# Nanobody substitutions at the surface of an Acinetobacter protein

The target is the Type I secretion C-terminal target domain-containing protein from Acinetobacter.

Target sequence, possibly a single domain: MEATVTDKVGNDQFNTKAGIDTVIYKVLDQADATGGNGHDTWNDFNSSVGDKVNIKALLQGQNVNQSNIDQFVSVKSDGKGNTVISIDRDGTGSKFGDKVELLTLKNTDVTLQDLIDHNQLLY

Starting nanobody, numbered sequentially rather than by an antibody scheme: EVQLVESGGGLVQPGRSLTLSCAASGSIIDDRLVGWYRQAPGKQRELVAAIYGDKINYADSVKGRFTISRDNAKNSIYLQMNSLRPEDTALYYCARIFNMNFVPAYWGQGTQVTVSS

Backbone model:
Amino acid sequence: MEATVTDKVGNDQFNTKAGIDTVIYKVLDQADATGGNGHDTWNDFNSSVGDKVNIKALLQGQNVNQSNIDQFVSVKSDGKGNTVISIDRDGTGSKFGDKVELLTLKNTDVTLQDLIDHNQLLY
Amino acid sequence: EVQLVESGGGLVQPGRSLTLSCAASGSIIDDRLVGWYRQAPGKQRELVAAIYGDKINYADSVKGRFTISRDNAKNSIYLQMNSLRPEDTALYYCARIFNMNFVPAYWGQGTQVTVSS
């Protein structure tokens, strides 16, 4: 089962419950650093059942692979038991500047490599 | 990928002590959410103890008897088990845990602890 995130100002809250869910980011605003998606919160992201974040569309036109993905994506603890995913849609390009926060995974402690290893970040 | 290797299990008499060790390789576990689970014959795997930064959580059945600790220099965690009881008999697993509901993501092969007279 997949879910599509629509553009909103402010923080959206996802509660996907049981099952394997995918949040898919689409480009809603080409000029915007998050593609117009803002900064959302996924309250019940479940790494054990294979919930996924799909950012392929936000990185369209980039040749992203495991050797360069850290130019585009960062995954960091917020120091409060949550994980924040940030994105730079053109990486080392000049169009979007520094990475911006896209999604907070509540009550989750993962690294970028953890998400890649578990197929939970699609790019 | 991270690998977790448990050691230190064995056969001990009730009331005695054991220390379990878990060495992580392939990834640094400093300040990450990690812990110990166990699975007794015929039962489901259950959380024993978890550590996240300086915060520790114990199962009620082991509180006061077991102590989890972390040595970041050795990329390892430990479980000191005192006052062992026959009901502590289980296969003990070290685990990397991704969420605060303590659902494990990776675990090792386990080390057997048997408490029997």

All structures and all effects of sequence changes described here are computed predictions, not measurements.

## Mutant 1: Y52F and F98L

The binder's Tyr52, in CDR2, rests against target Gly81 and Asp109. Its Phe98, in CDR3, contacts target Ser47, Val110, Asp114 and His118 and forms a backbone hydrogen bond with Asp109. Changing both is expected to reduce affinity, so the starting design remains the running best.

No reliable binding pose emerges. Leucine may fill the space between the target's loops and helix less well than a phenyl ring, but the missing tyrosine hydroxyl could also matter.

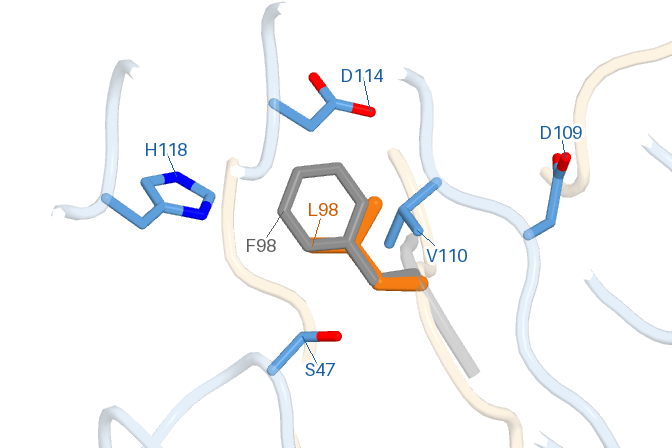
F98L, with the old side chain in gray, the new one in orange and target Ser47, Asp109, Val110, Asp114 and His118 in blue. In every panel, a dashed line is a polar contact in that particular model; the description keeps to bonds found in a majority of the models.

## Mutant 2: R32S and N99E

In CDR1, Arg32 forms a salt bridge with target Asp109 and leans on Thr111. In CDR3, Asn99 only brushes target Asn46, Ser47, Ser48 and Asn107. The pair is predicted to be severely damaging and is dropped.

The nanobody cannot be placed with confidence. Removing a positive charge and adding a negative one probably suits this acidic surface poorly, though the two effects cannot be separated.

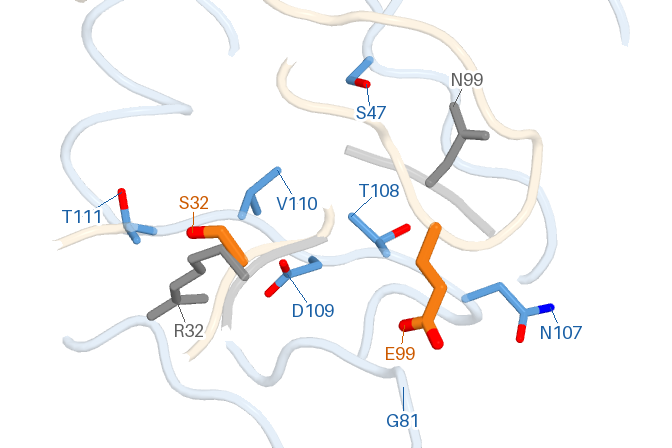
N99E and R32S laid onto the earlier design's pose, with target Ser47, Gly81 and Asn107 through Thr111.

## Mutant 3: M100F

Met100 of CDR3 lies against target loop residues Gly81 and Asn107, pairing its backbone with that of Asn107. Phenylalanine is predicted to boost binding, and this mutant becomes the running best.

Phe100 keeps the same contacts. Binder Asn99 gains hydrogen bonds to target Thr108 and the backbones of Phe45 and Ser47, while binder Tyr106 loses its bond to target His118. A flat, rigid ring plausibly covers the glycine better than flexible methionine and steadies the adjoining loop.

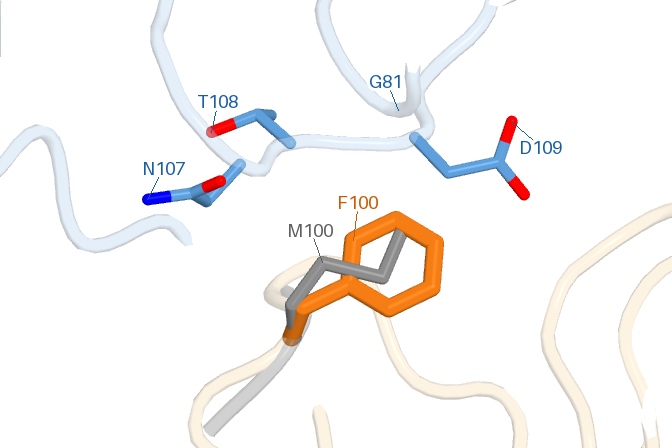
M100F beside target Gly81, Asn107, Thr108 and Asp109.

## Mutant 4: I97M and A105L

Both positions are in CDR3, where Ile97 grazes target Asp109 and Ala105 has no consistent partner. The mutant is expected to be a weaker binder than the running best and is set aside.

Met97 stays marginal, while Leu105 settles against target Asp114 and His118, the very contacts that binder Phe98 loses. Phe98 picks up target Asn46, and binder Tyr106 bonds to target Asp114 and Asp117. The leucine may be displacing a more useful ring from the helix, although it is not tested alone.

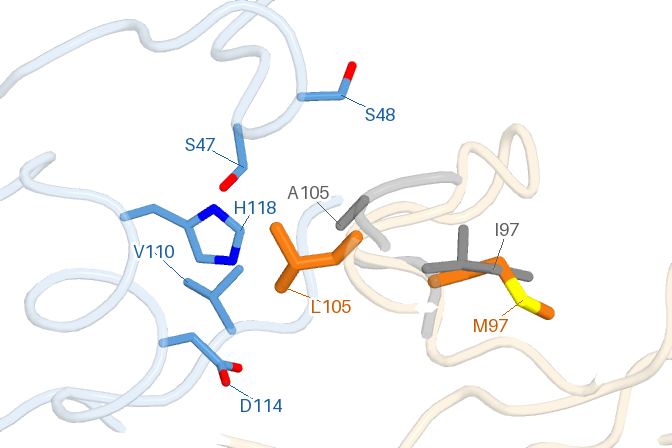
A105L and I97M with target Ser47, Ser48, Val110, Asp114 and His118.

## Mutant 5: D30S and A105G

Neither Asp30 in CDR1 nor Ala105 in CDR3 touches the target consistently. Together these substitutions are expected to enhance affinity, and both join M100F in the running best.

Ser30 remains unengaged, but the Gly105 backbone hydrogen-bonds to target His118. Nearby, binder Phe98 shifts from target Ser47 to Val49, binder Asn99 trades its bond to target Phe45 for one to the Asn46 backbone, and binder Arg96 gains packing against target Asp109 as Tyr52 loses it. Glycine may let the loop approach the helix more closely, while removing Asp30 could ease repulsion from the acidic site.

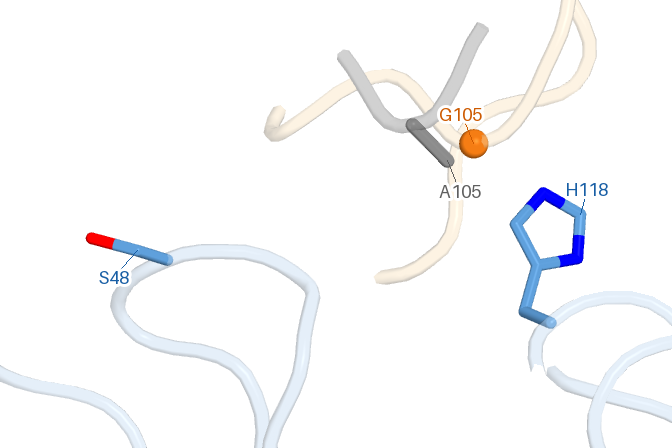
A105G near target Ser48 and His118.

## Mutant 6: I28D

Ile28, in CDR1, makes no lasting contact with the target. Aspartate is predicted to be tolerated, with essentially no change, and the running best keeps isoleucine.

Asp28 finds no partner either, which probably explains why such different chemistry matters so little.

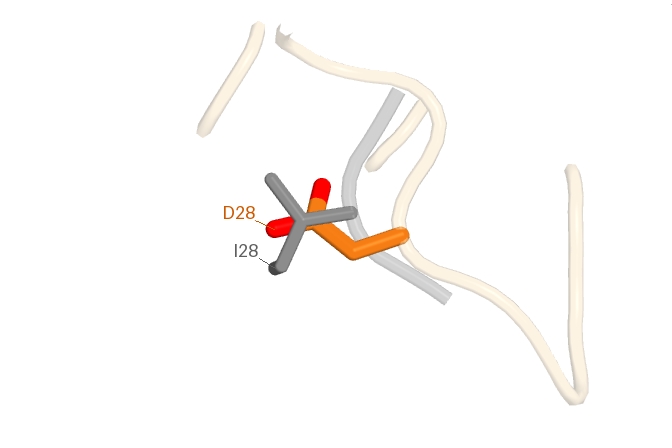
I28D, with no target residue close enough to be drawn.

## Mutant 7: G105R and Y106L

These CDR3 neighbours share target His118, Gly105 through a backbone hydrogen bond and Tyr106 through packing. Replacing them is predicted to diminish binding sharply, and neither substitution is kept.

The modelled complex is too uncertain to read. Arginine could crowd the approach to the helix, and leucine lacks an aromatic face to offer the histidine. Either might account for the loss.

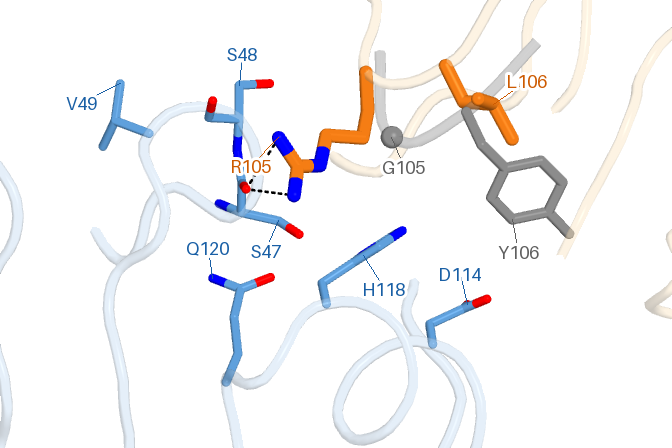
G105R and Y106L with target Ser47, Ser48, Val49, Asp114, His118 and Gln120.

## Mutant 8: R96Y and I97V

Arg96 of CDR3 forms salt bridges with target Asp109 and Asp114, and also lies against Asp109 and bonds to its backbone. Its neighbour Ile97 only skims that residue. This mutant is expected to be a much weaker binder, so the running best stands.

There is no dependable pose. Arg96 is the likelier source of the loss, since tyrosine cannot balance two carboxylates, whereas I97V trims just one carbon.

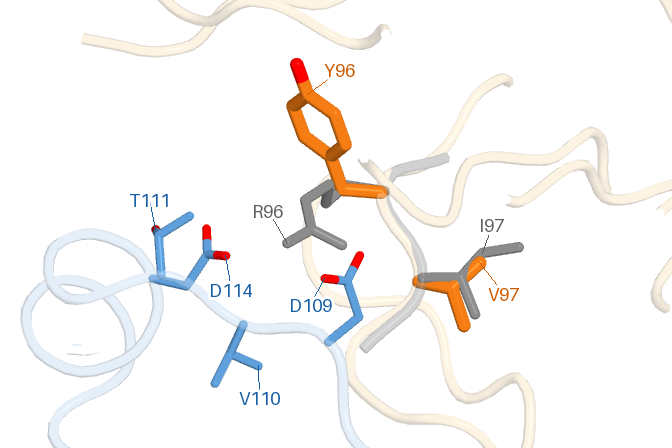
R96Y and I97V superimposed on the earlier design's pose, with target Asp109, Val110, Thr111 and Asp114.

## Mutant 9: V103D

Val103 of CDR3 lightly touches target loop residues Asn46, Ser47 and Val49. Aspartate is expected to reduce affinity, and valine stays.

Asp103 hydrogen-bonds to target Asn46 and contacts Ser48. However, binder Asn99 loses its bond to the Asn46 backbone, and binder Phe98 slips from target Val49 to Ser47. The new contacts may not repay that rearrangement and the cost of stripping water from a carboxylate.

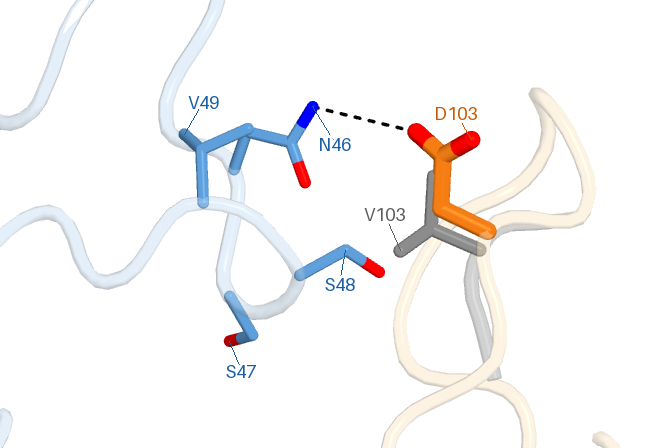
V103D beside target Asn46, Ser47, Ser48 and Val49.

## Mutant 10: N99S and F100N

Binder Asn99 bonds to the backbone of target Asn46, while binder Phe100 covers target Gly81 and Asn107. The double substitution is predicted to be highly damaging and is not carried forward.

No trustworthy interface is obtained. Serine may be too short to reach the loop, and asparagine offers little of the ring's nonpolar surface, but their separate costs are unknown.

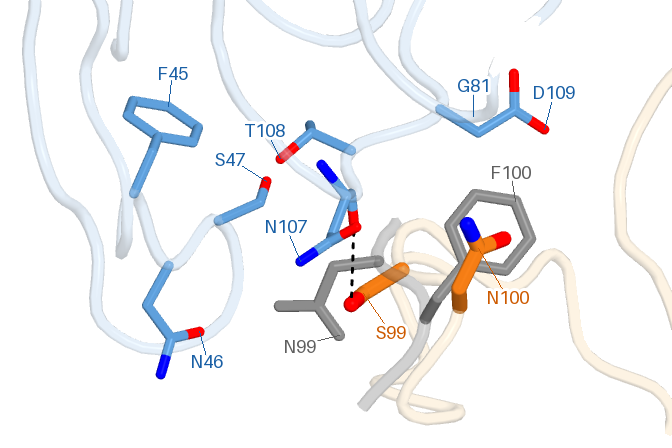
F100N and N99S with target Phe45 through Ser47, Gly81 and Asn107 through Asp109.

## Mutant 11: R96P and F100Y

The binder's Arg96 bridges target Asp109 and Asp114, and its Phe100 sits on target Gly81 and Asn107. This combination is predicted to diminish binding greatly, leaving the running best unchanged.

The binding geometry is unresolved. Proline removes the charge and constrains the backbone at the base of CDR3, which could be enough, though the added hydroxyl at position 100 may contribute.

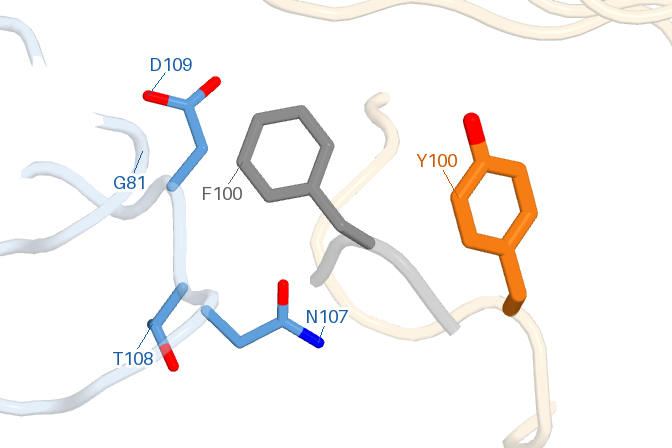
F100Y laid onto the earlier design's pose, with target Gly81, Asn107, Thr108 and Asp109.

## Mutant 12: P104A

Pro104, in CDR3, makes only glancing contact with target Val49. Alanine is predicted to be advantageous and enters the running best.

Ala104 is just as peripheral, but binder Val103 now rests on target Ser48, and framework residue Glu1 on target Asp117. The benefit therefore looks indirect: releasing proline's backbone constraint may let the loop seat more comfortably.

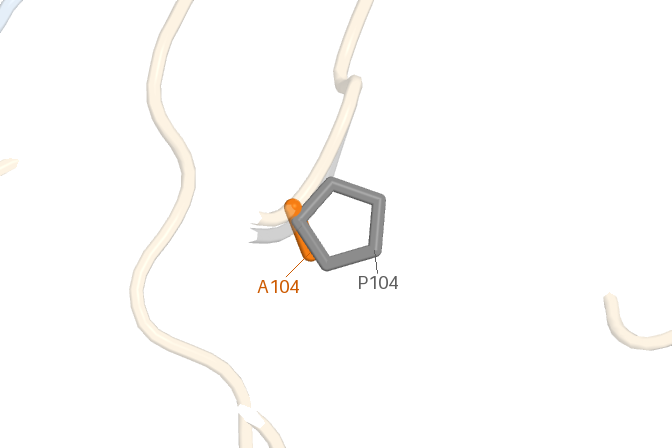
P104A, with no target residue near enough to be shown.

## Mutant 13: F100Y

Binder Phe100 lies over target Gly81 and Asn107, with a backbone hydrogen bond to the latter. Adding a hydroxyl to its ring is expected to reduce affinity, so phenylalanine is retained.

Tyr100 preserves the local contacts, but binder Glu1 parts from target Asp117, and binder Arg32 from target Thr111. A polar tip without a partner may be unfavorable here, although the local contacts do not explain the difference.

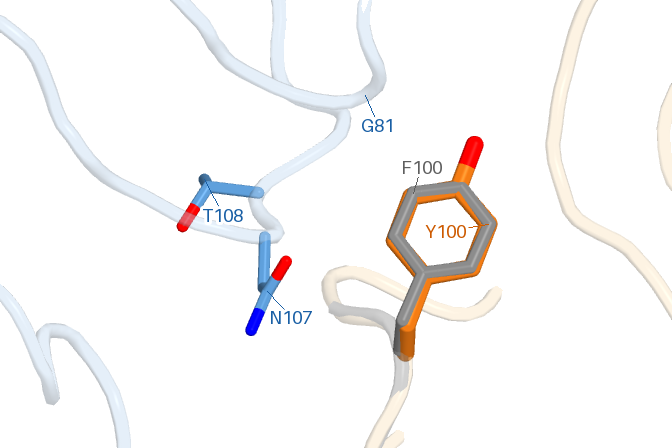
F100Y next to target Gly81, Asn107 and Thr108.

## Mutant 14: Y52F and V103N

By now binder Tyr52 only brushes target Ser77 and Asp109, while binder Val103 contacts target Ser48. The mutant is expected to be a far weaker binder and is discarded.

Phe52 still grazes Asp109, and Asn103 still meets Ser48. As with V103D, binder Phe98 moves from target Val49 to Ser47, and binder Asn99 loses its bond to target Asn46. That recurrence suggests a polar residue at 103 unsettles CDR3, but Y52F may share the cost.

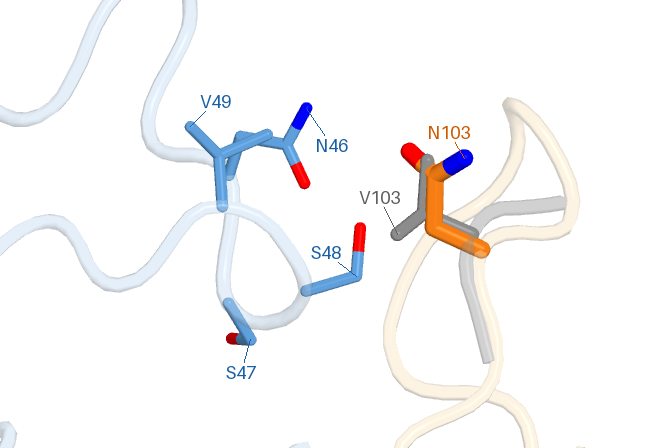
V103N alongside target Asn46, Ser47, Ser48 and Val49.

## Mutant 15: Y106N

In the running best, Tyr106 of CDR3 lies against target His118 and hydrogen-bonds to Asp114 and Asp117 on the same helix. Asparagine is predicted to be very damaging, and tyrosine stays.

Asn106 makes no stable contact. Binder Arg96, Phe98 and Asn99 also lose interactions, while binder Tyr52 gains contact with target Ser77 and Gly81. Asparagine is presumably too short to reach the helix, allowing the nanobody to shift.

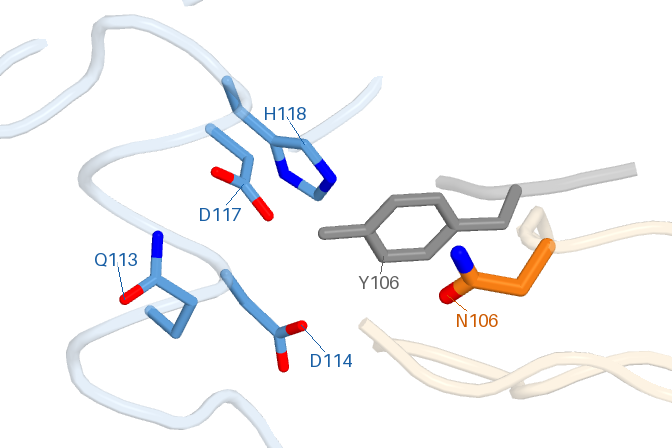
Y106N with target Gln113, Asp114, Asp117 and His118.

## Mutant 16: Y52N

Tyr52 of CDR2 has only faint contact with target Ser77 and Asp109. Asparagine here is predicted to diminish binding substantially and is not adopted.

Asn52 has no steady partner, and binder Glu1 and Val103 disengage from target Asp117 and Ser48, respectively. These small changes hardly explain so large an effect. The ring may help support the binding loops.

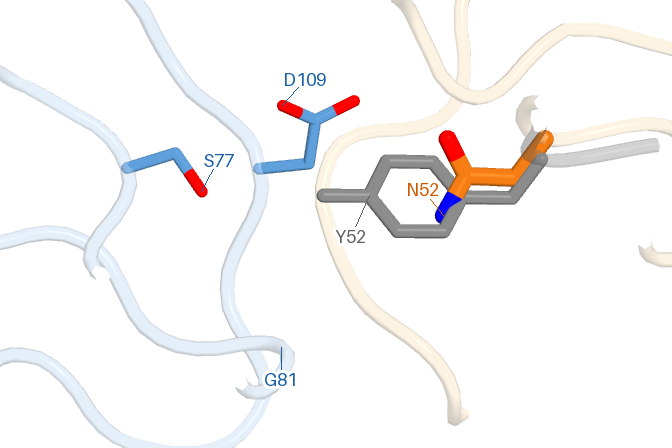
Y52N with target Ser77, Gly81 and Asp109.

## Mutant 17: F100N and Y106H

These two CDR3 rings hold different parts of the target, Phe100 at Gly81 and Asn107, and Tyr106 at Asp114, Asp117 and His118. Exchanging both is expected to reduce affinity steeply, so the running best is unaltered.

No convincing pose results. Asparagine probably gives up packing on the loops, and histidine may not reach the helix's aspartates, but neither effect is isolated.

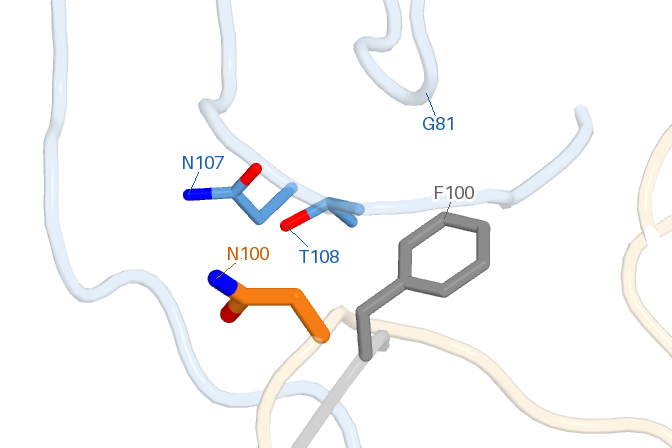
F100N near target Gly81, Asn107 and Thr108.

## Mutant 18: R32K and F98R

Binder Arg32 pairs with target Asp109 and touches Thr111. Binder Phe98 nestles among target Val49, Val110, Asp114 and His118, its backbone bonded to Asp109. The pair is predicted to be strongly damaging, and neither substitution is retained.

The complex cannot be modelled reliably. Placing a charge against two valines is the likelier problem, though lysine may also fail to reproduce arginine's salt-bridge geometry.

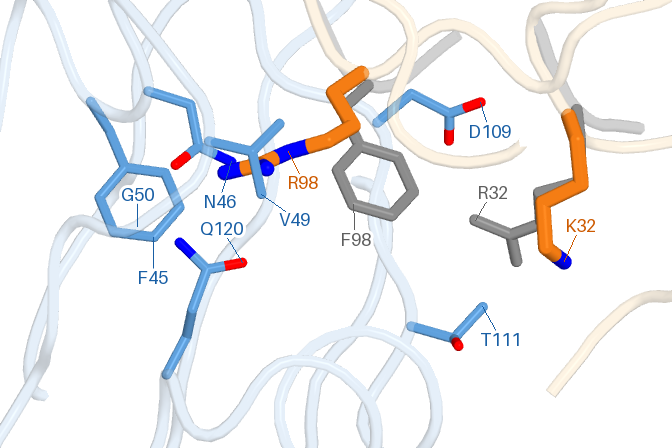
F98R and R32K overlaid on the earlier design's pose, with target Phe45, Asn46, Val49, Gly50, Asp109, Thr111 and Gln120.

## The final design and what the predictions favor

The best design overall is mutant 12, carrying D30S, M100F, P104A and A105G. Its interface is confidently modelled, and it is expected to be a much stronger binder than the starting nanobody.

Final sequence: EVQLVESGGGLVQPGRSLTLSCAASGSIISDRLVGWYRQAPGKQRELVAAIYGDKINYADSVKGRFTISRDNAKNSIYLQMNSLRPEDTALYYCARIFNFNFVAGYWGQGTQVTVSS

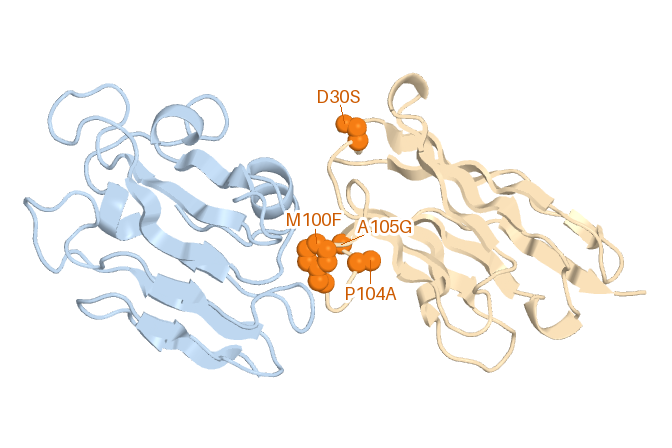
The whole final complex, with the target in pale blue, the binder in pale orange and side chains that differ from the start as orange spheres.

The predictions favor a binder that meets the target's acidic residues with arginines: Arg32 and Arg96 converge on target Asp109, and Arg96 also reaches Asp114. The backbones of binder Leu33, Phe98 and Phe100 add hydrogen bonds along the target loop from Asn107 to Asp109.

Around this polar centre, the predictions favor aromatic side chains on the binder: Phe98 between the target's valines and helix, Phe100 over Gly81 and Asn107, and Tyr106 against His118 within reach of the helix's aspartates. Tyr52 is worth keeping despite its sparse contacts. Single substitutions support the choices at 52, 100 and 106, whereas those at 32, 96 and 98 rest on contacts and double mutants.

Elsewhere in CDR3, the favored arrangement keeps Asn99 and a nonpolar Val103, followed by small residues at 104 and 105. The predictions argue against removing the arginines, shrinking the aromatics, putting charge at 98 or 99, adding polarity at 100 or 103, or adding bulk at 105, even where a substitution makes new contacts of its own.